Scientist: The target is a bacterial group I intron endonuclease, possibly one domain of it. Its site combines helical surfaces and nearby loops, with exposed hydrophobic side chains and several positive charges.

Target sequence: MDKRKELKLAYKQTPRPMGVYQIKNQVNGKVFICGSMNLPAFFNSQRFQLNLKSHRNKELQADWDLYGADAFTFDILETVNTEKVAQDDWRKTVSTLEEKWLNDLQPYGDKGYHKQSALAK

Starting minibinder: SVEDLSEEEKAAIIRELLAALERADDAFVEVLEKGPSEELAREFDRAYEEFKRAYVRARRILWRMPGGEELLARILERLDQPQEVRKELEAQQ

Predicted starting complex, target first:
């Protein structure tokens, strides 16, 4: 029996929600928002990048280094109902939800780690 | 910078990342088969450090390619599962 395959099968049986998450700095309240087709995998990837000082978002990286990982929470804001949404529409639905949450929370400037487009509208 | 790299150089960097993943995965399989030991844990840690260095070289390529962030997430799922299992096995001693 291949134990490597057994461990990977157990891992694959873990639920993999998709939707929108936030990384929130509990010290200053700033948030980073992103949509993901696999929320647990993206939480792990974000932690890996931040802990390795290799995150694309330099402002988030600077605060992670300054305040430490324990100052941040990773939270799901909304998931896609995969029982009601056709699989061909999952990626588009995640993108639409991401745009909605960016608009709702406006995580720019002192509210978050996103850059507002200068050419919006 | 990534824009100065040829397509062959980019492919080589990605191949090195995937090779480092394979070596780390192989080292973890050895821990599963033989049980944890300081020697095997050190070998896995060395392979994981090699993987981290390969990622640092590859990250800007991944940031620019379609699906690159999703690829990284899938790669890391593979490594994080073995690392958590290893920690759990060591904690039971």
């Amino acid at each position: 029996m291949d134990k490597r395959k057994e461990l990977k099968l157990a891992y694959k049986q873990t639920p993999r929600p998709m939707g929108v998450y936030q990384i929130k700095n509990q010290v200053n309240g700033k948030v980073f928002i992103c949509g993901s087709m696999n929320l647990p995998a993206f939480f792990n990837s974000q932690r890996f990048q931040l802990n390795l000082k290799s995150h694309r978002n330099k402002e988030l990286q600077a605060d992670w280094d300054l305040y430490g990982a324990d100052a941040f929470t990773f939270d799901i804001l909304e998931t896609v109902n995969t029982e009601k949404v056709a699989q061909d529409d999952w990626r588009k639905t995640v993108s639409t939800l991401e745009e909605k949450w960016l608009n709702d929370l406006q995580p720019y400037g002192d509210k978050g780690y996103h850059k507002q487009s200068a050419l919006a509208k | 910078s990534v824009e100065d790299l040829s397509e062959e150089e980019k492919a080589a960097i990605i191949r090195e990342l995937l090779a480092a993943l394979e070596r780390a995965d192989d080292a973890f399989v050895e821990v599963l088969e033989k049980g944890p030991s300081e020697e095997l844990a050190r070998e896995f840690d060395r392979a994981y450090e090699e993987f981290k260095r390969a990622y640092v070289r590859a990250r800007r390529i991944l940031w620019r390619m379609p699906g690159g962030e999703e690829l990284l997430a899938r790669i890391l799922e593979r490594l994080d599962q073995p690392q958590e299992v290893r920690k759990e096995l060591e904690a039971q001693q």

Colleague: The structures and outcomes for these variants are all computed, with nothing measured in an assay.

Scientist: The first trial changes binder Glu69 to Thr in helix 3, where the glutamate grazes target Phe42 and Gln49. What is the predicted effect on binding?

Colleague: Decline. The variant has no reliable pose, and such light contacts don't explain why.

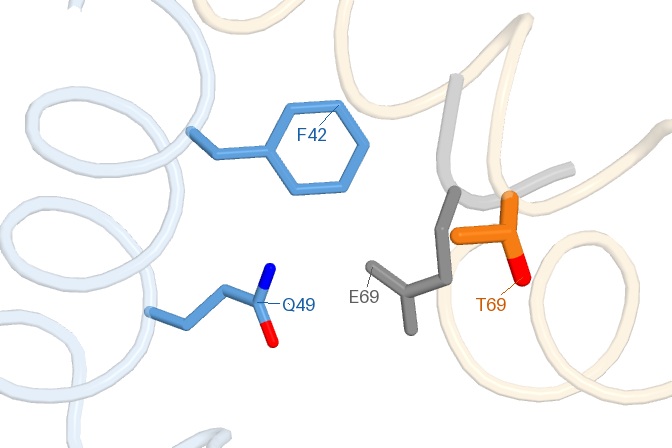
Glu69 to Thr on the earlier pose, with the old side chain gray, the new one orange, and target Phe42 and Gln49 blue. Here and below, any dashes link polar atoms that lie close in one sampled model; the text follows the consensus of the predictions, so the two can differ.

Scientist: Binder loop residue Asp80 hydrogen-bonds to target Asn44. Does binding survive Asp80 to His?

Colleague: Yes, it is predicted to stay about level. His80 rests against target Tyr11 while binder Gln81 moves to target Asn44, perhaps compensating. The starting design remains the current lead.

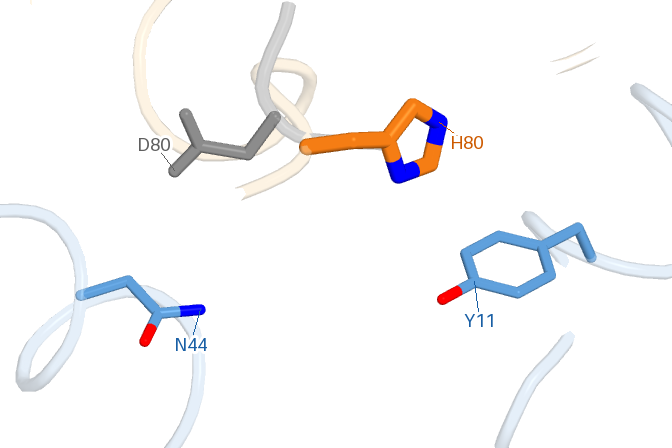
Asp80 to His, with target Tyr11 and Asn44.

Scientist: In helix 2, Arg59 lies against target Ser54. Arg59 to Val would impair recognition: true?

Colleague: Not true; predicted recognition improves greatly, making this the current lead. Val59 keeps the contact, and binder Tyr55 and Trp63 now engage that serine too. A small, neutral side chain may let the positively charged target loop settle closer.

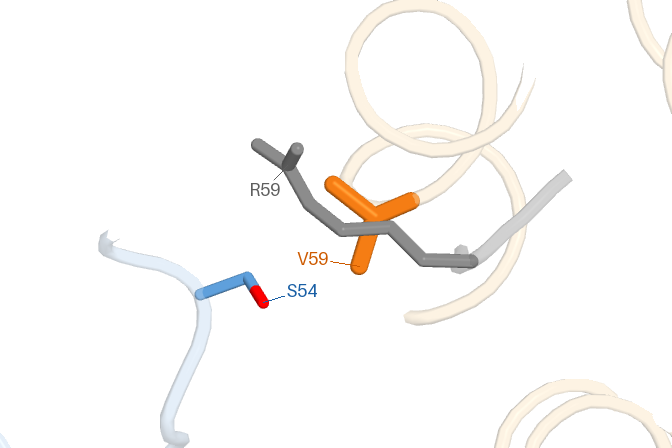
Arg59 to Val, with target Ser54.

Scientist: Nearby Tyr55 touches target Phe48 and Leu52 and hydrogen-bonds to target Ser54. Does Tyr55 to Thr make the binder stick better?

Colleague: No, modelled binding is far worse, with no dependable pose. Threonine has a hydroxyl but probably lacks the reach and packing surface of the ring.

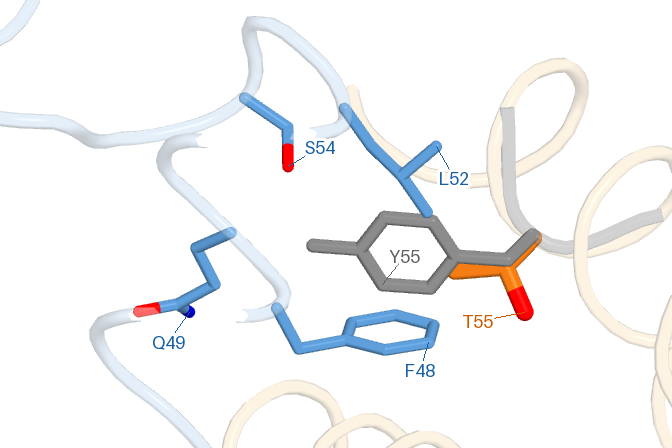
Tyr55 to Thr on the earlier pose, with target Phe48, Gln49, Leu52 and Ser54.

Scientist: Trp63, in helix 2, covers target Ser54, His55 and Arg56. How would you sum up Trp63 to Leu?

Colleague: A large predicted decline. Leucine touches only target Arg56, suggesting it is too short to span this loop.

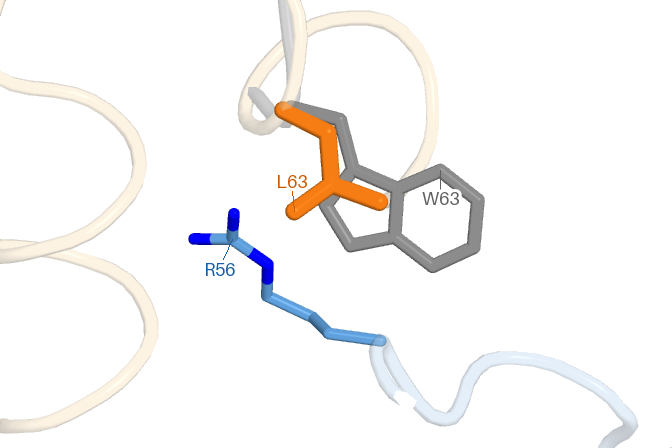
Trp63 to Leu, with the old binder laid onto the new pose beside target Arg56.

Scientist: Does binding survive Gly35 to Gln, Trp63 to Glu and Glu84 to Gln together? Gly35, in a loop, has no steady partner, Trp63 covers the target loop, and Glu84 in helix 4 hydrogen-bonds to target Asn44.

Colleague: No, it is predicted to weaken sharply, leaving the pose uncertain. Losing the tryptophan's packing may contribute, but this trial cannot separate the mutations.

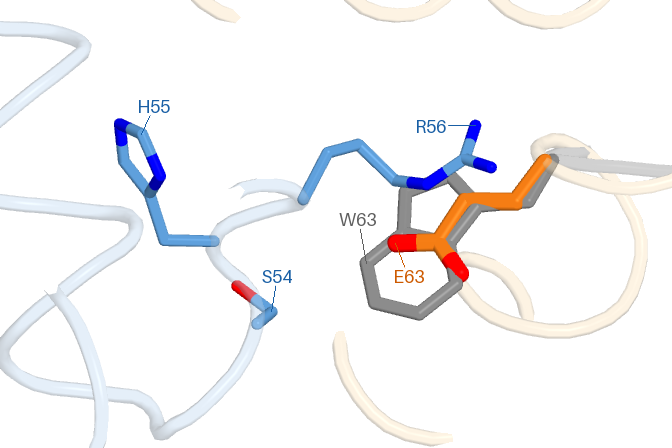
Trp63 to Glu on the earlier pose, with target Ser54, His55 and Arg56.

Scientist: Trp63 to Arg, replacing that same ring on the target loop, would impair recognition. True?

Colleague: Not true; computed recognition improves, and Arg63 joins Val59 in the current lead. It hydrogen-bonds to target Gln49 and the backbone of target Ser54, and lies against target Arg56. Those bonds apparently outweigh having two positive charges close together.

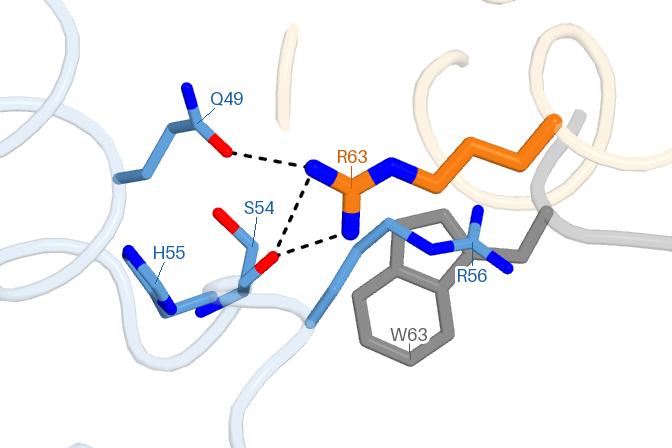
Trp63 to Arg, with target Gln49, Ser54, His55 and Arg56.

Scientist: Phe51 in helix 2 meets target Phe48. In helix 3, Glu77 hydrogen-bonds to target Asn38 and Arg78 brushes target Lys8. Do Phe51 to Trp, Glu77 to Asp and Arg78 to Leu together tighten binding?

Colleague: No, predicted binding is much worse, with no convincing pose. Crowding at 51 or shorter reach at 77 could matter, but neither is isolated.

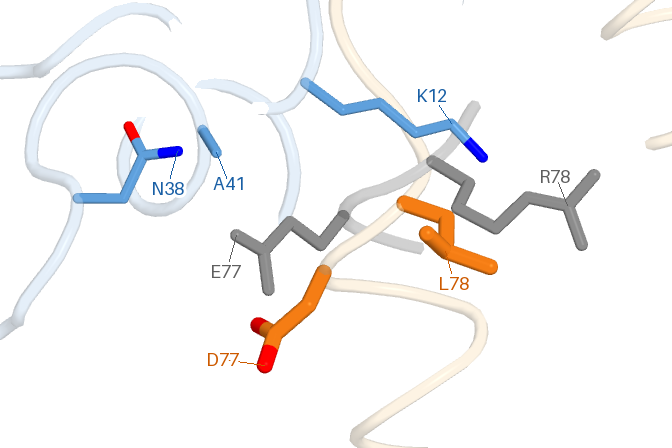
Glu77 to Asp and Arg78 to Leu, with target Lys12, Asn38 and Ala41.

Scientist: Glu30 in helix 1 only skims target Arg4. Your prediction for Glu30 to Asp?

Colleague: Decline. Asp30 gains a salt bridge to target Arg4, and target Lys8 trades binder Asp25 for Glu22 and Asp26. Some packing on target Tyr11 and Arg56 is lost, which may outweigh the new bridges.

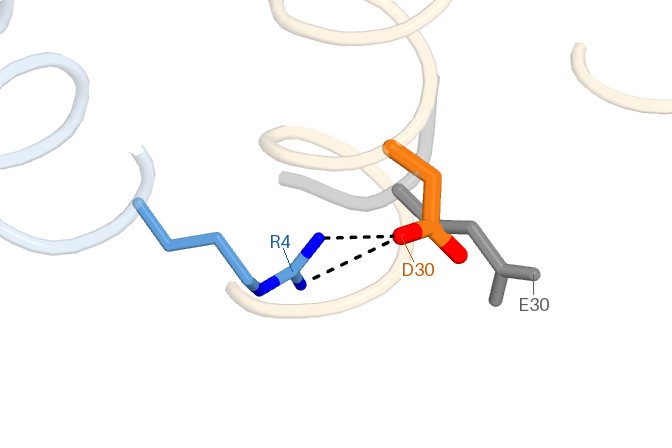
Glu30 to Asp, with target Arg4.

Scientist: With Arg63 in place, Tyr55 still contacts target Phe48, Leu52 and Ser54. Does binding survive Tyr55 to Thr in this setting?

Colleague: No, it is again expected to weaken greatly, without a trustworthy pose. Arg63 apparently cannot make up for the missing tyrosine.

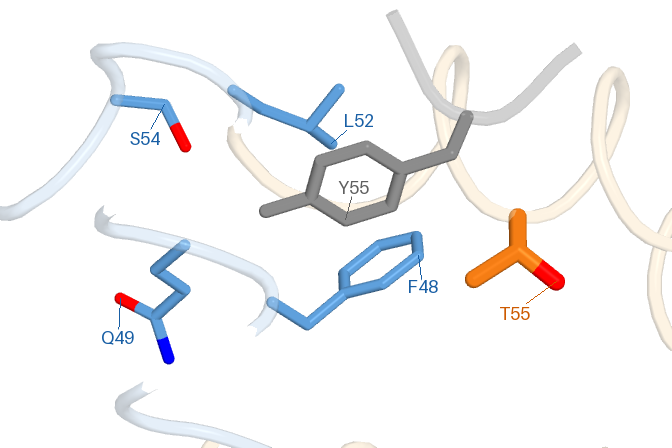
Tyr55 to Thr, with target Phe48, Gln49, Leu52 and Ser54.

Scientist: Binder Phe51 sits against target Phe48. Is it true that Phe51 to Asp would impair recognition?

Colleague: True, and severely, in the prediction. No clear pose emerges, probably because a charged carboxylate is a poor partner for a hydrophobic ring.

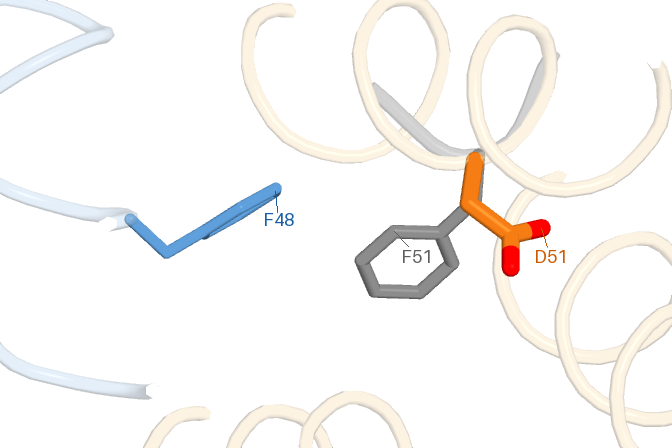
Phe51 to Asp, with target Phe48.

Scientist: Leu76 in helix 3 nestles against target Ser45, Phe48 and Gln49. Does Leu76 to His improve the grip?

Colleague: No, modelled binding is far weaker. Histidine keeps the two polar neighbours but loses target Phe48, and binder Tyr55 loses target Leu52. A flat, polar ring seems to fit poorly here.

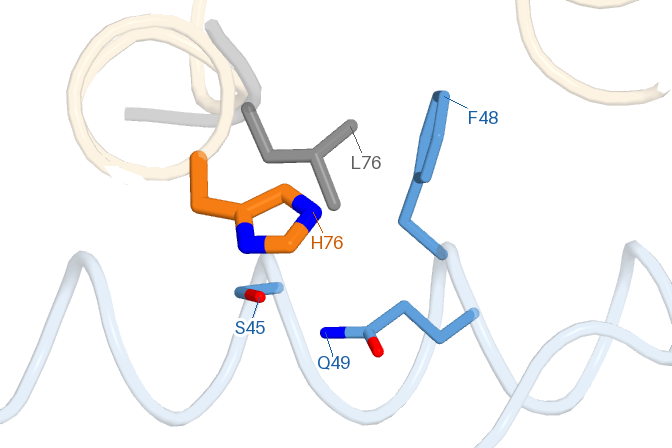
Leu76 to His, with target Ser45, Phe48 and Gln49.

Scientist: Val29 in helix 1 rests on target Arg4 and Lys8. Briefly, what follows from Val29 to His?

Colleague: A steep predicted decline, with the pose unresolved. Compact valine probably fits against the hydrocarbon stems of those side chains better than histidine can.

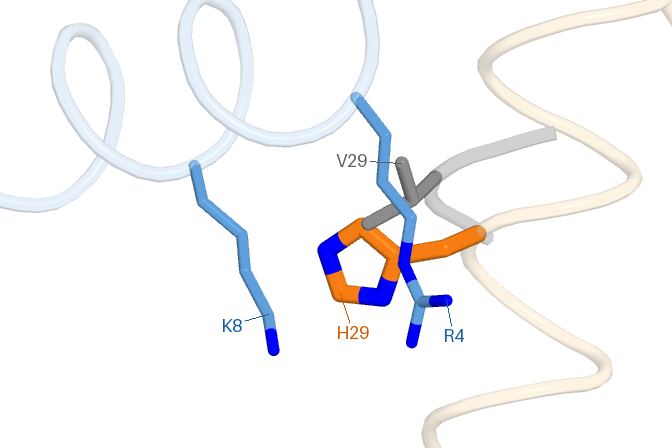
Val29 to His, with target Arg4 and Lys8.

Scientist: Binder Tyr48, in helix 2, touches target Phe48. Does binding come through Tyr48 to Trp intact?

Colleague: No, it weakens in the prediction. Tryptophan keeps that contact, but binder Glu69 loses target Arg56 and binder Glu84 loses its hydrogen bond to target Tyr11. The larger ring may shift the fit.

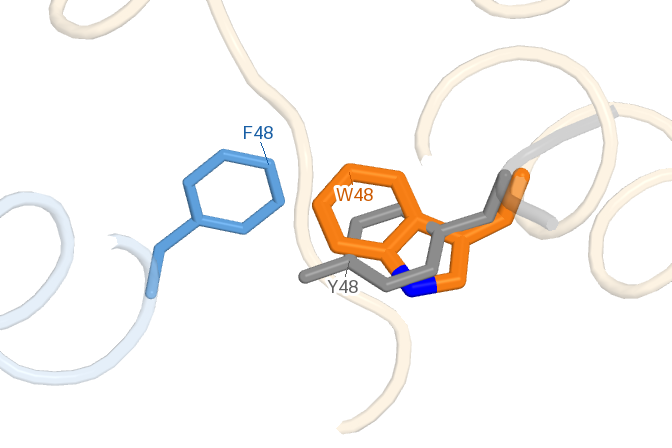
Tyr48 to Trp, with target Phe48.

Scientist: Phe28 in helix 1 leans on target Tyr11, which Glu88 in helix 4 just grazes, while Leu76 meets target Ser45, Phe48 and Gln49. Combining Phe28 to Asp, Leu76 to Ile and Glu88 to Asn would impair recognition. True?

Colleague: True; computed recognition is far poorer, with no reliable pose. Lost aromatic packing at 28 or altered branching at 76 is plausible, but no single mutation can be blamed.

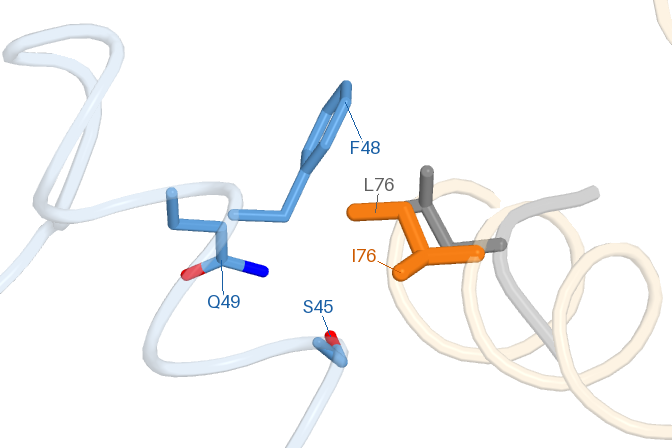
Leu76 to Ile, with target Ser45, Phe48 and Gln49.

Scientist: Glu30 skims target Arg4, Arg63 engages target Gln49, Ser54 and Arg56, and Asp80 now forms salt bridges with target Lys8 and Lys12. Do Glu30 to Asp, Arg63 to Tyr and Asp80 to Pro together make the binder stick better?

Colleague: Yes, predicted binding improves, and this becomes the current lead. Asp30 pairs with target Arg4, while Pro80 has no steady partner. Tyr63 keeps both of arginine's hydrogen bonds and packs against target Ser54 and Arg56 without the charge repulsion. That may help, but the credit belongs to the set, especially as Asp30 alone fares worse.

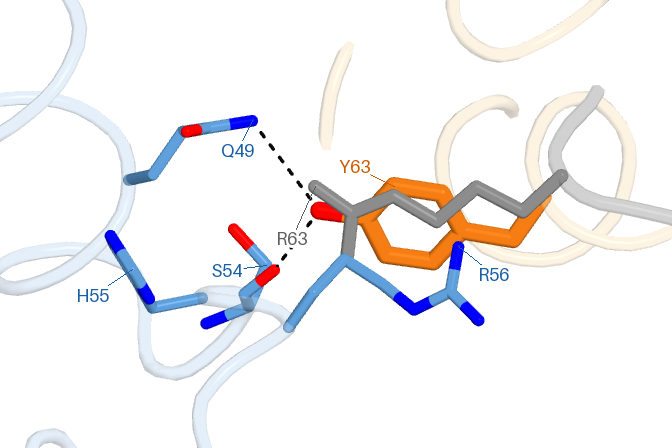
Arg63 to Tyr, with target Gln49, Ser54, His55 and Arg56.

Scientist: Which design ranks best overall?

Colleague: That one, carrying Asp30, Val59, Tyr63 and Pro80. It has a confidently modelled interface and is predicted to bind far better than the start.

Its sequence: SVEDLSEEEKAAIIRELLAALERADDAFVDVLEKGPSEELAREFDRAYEEFKRAYVRAVRILYRMPGGEELLARILERLPQPQEVRKELEAQQ

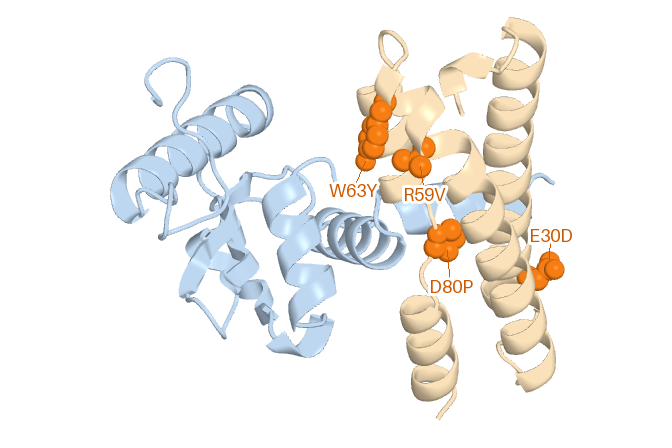
The final complex, with the target pale blue, the binder pale orange, and side chains that differ from the start as orange spheres.

Scientist: So what does this target want from a binder?

Colleague: The predictions favor hydrophobic packing around target Phe48, supplied by binder Tyr48, Phe51, Tyr55 and Leu76. Beside the target loop, they favor compact valine at 59 and a long side chain at 63 that hydrogen-bonds to target Gln49 and the Ser54 backbone. In helix 1, the best design sets Phe28 against target Tyr11 and surrounds small Val29 with acidic residues that pair with target Arg4 and Lys8.

They disfavor shrinking Tyr55 or residue 63 to something that cannot reach the loop, putting charged or polar groups at 29, 51 or 76, and enlarging Tyr48. An extra salt bridge alone does not guarantee better predicted binding.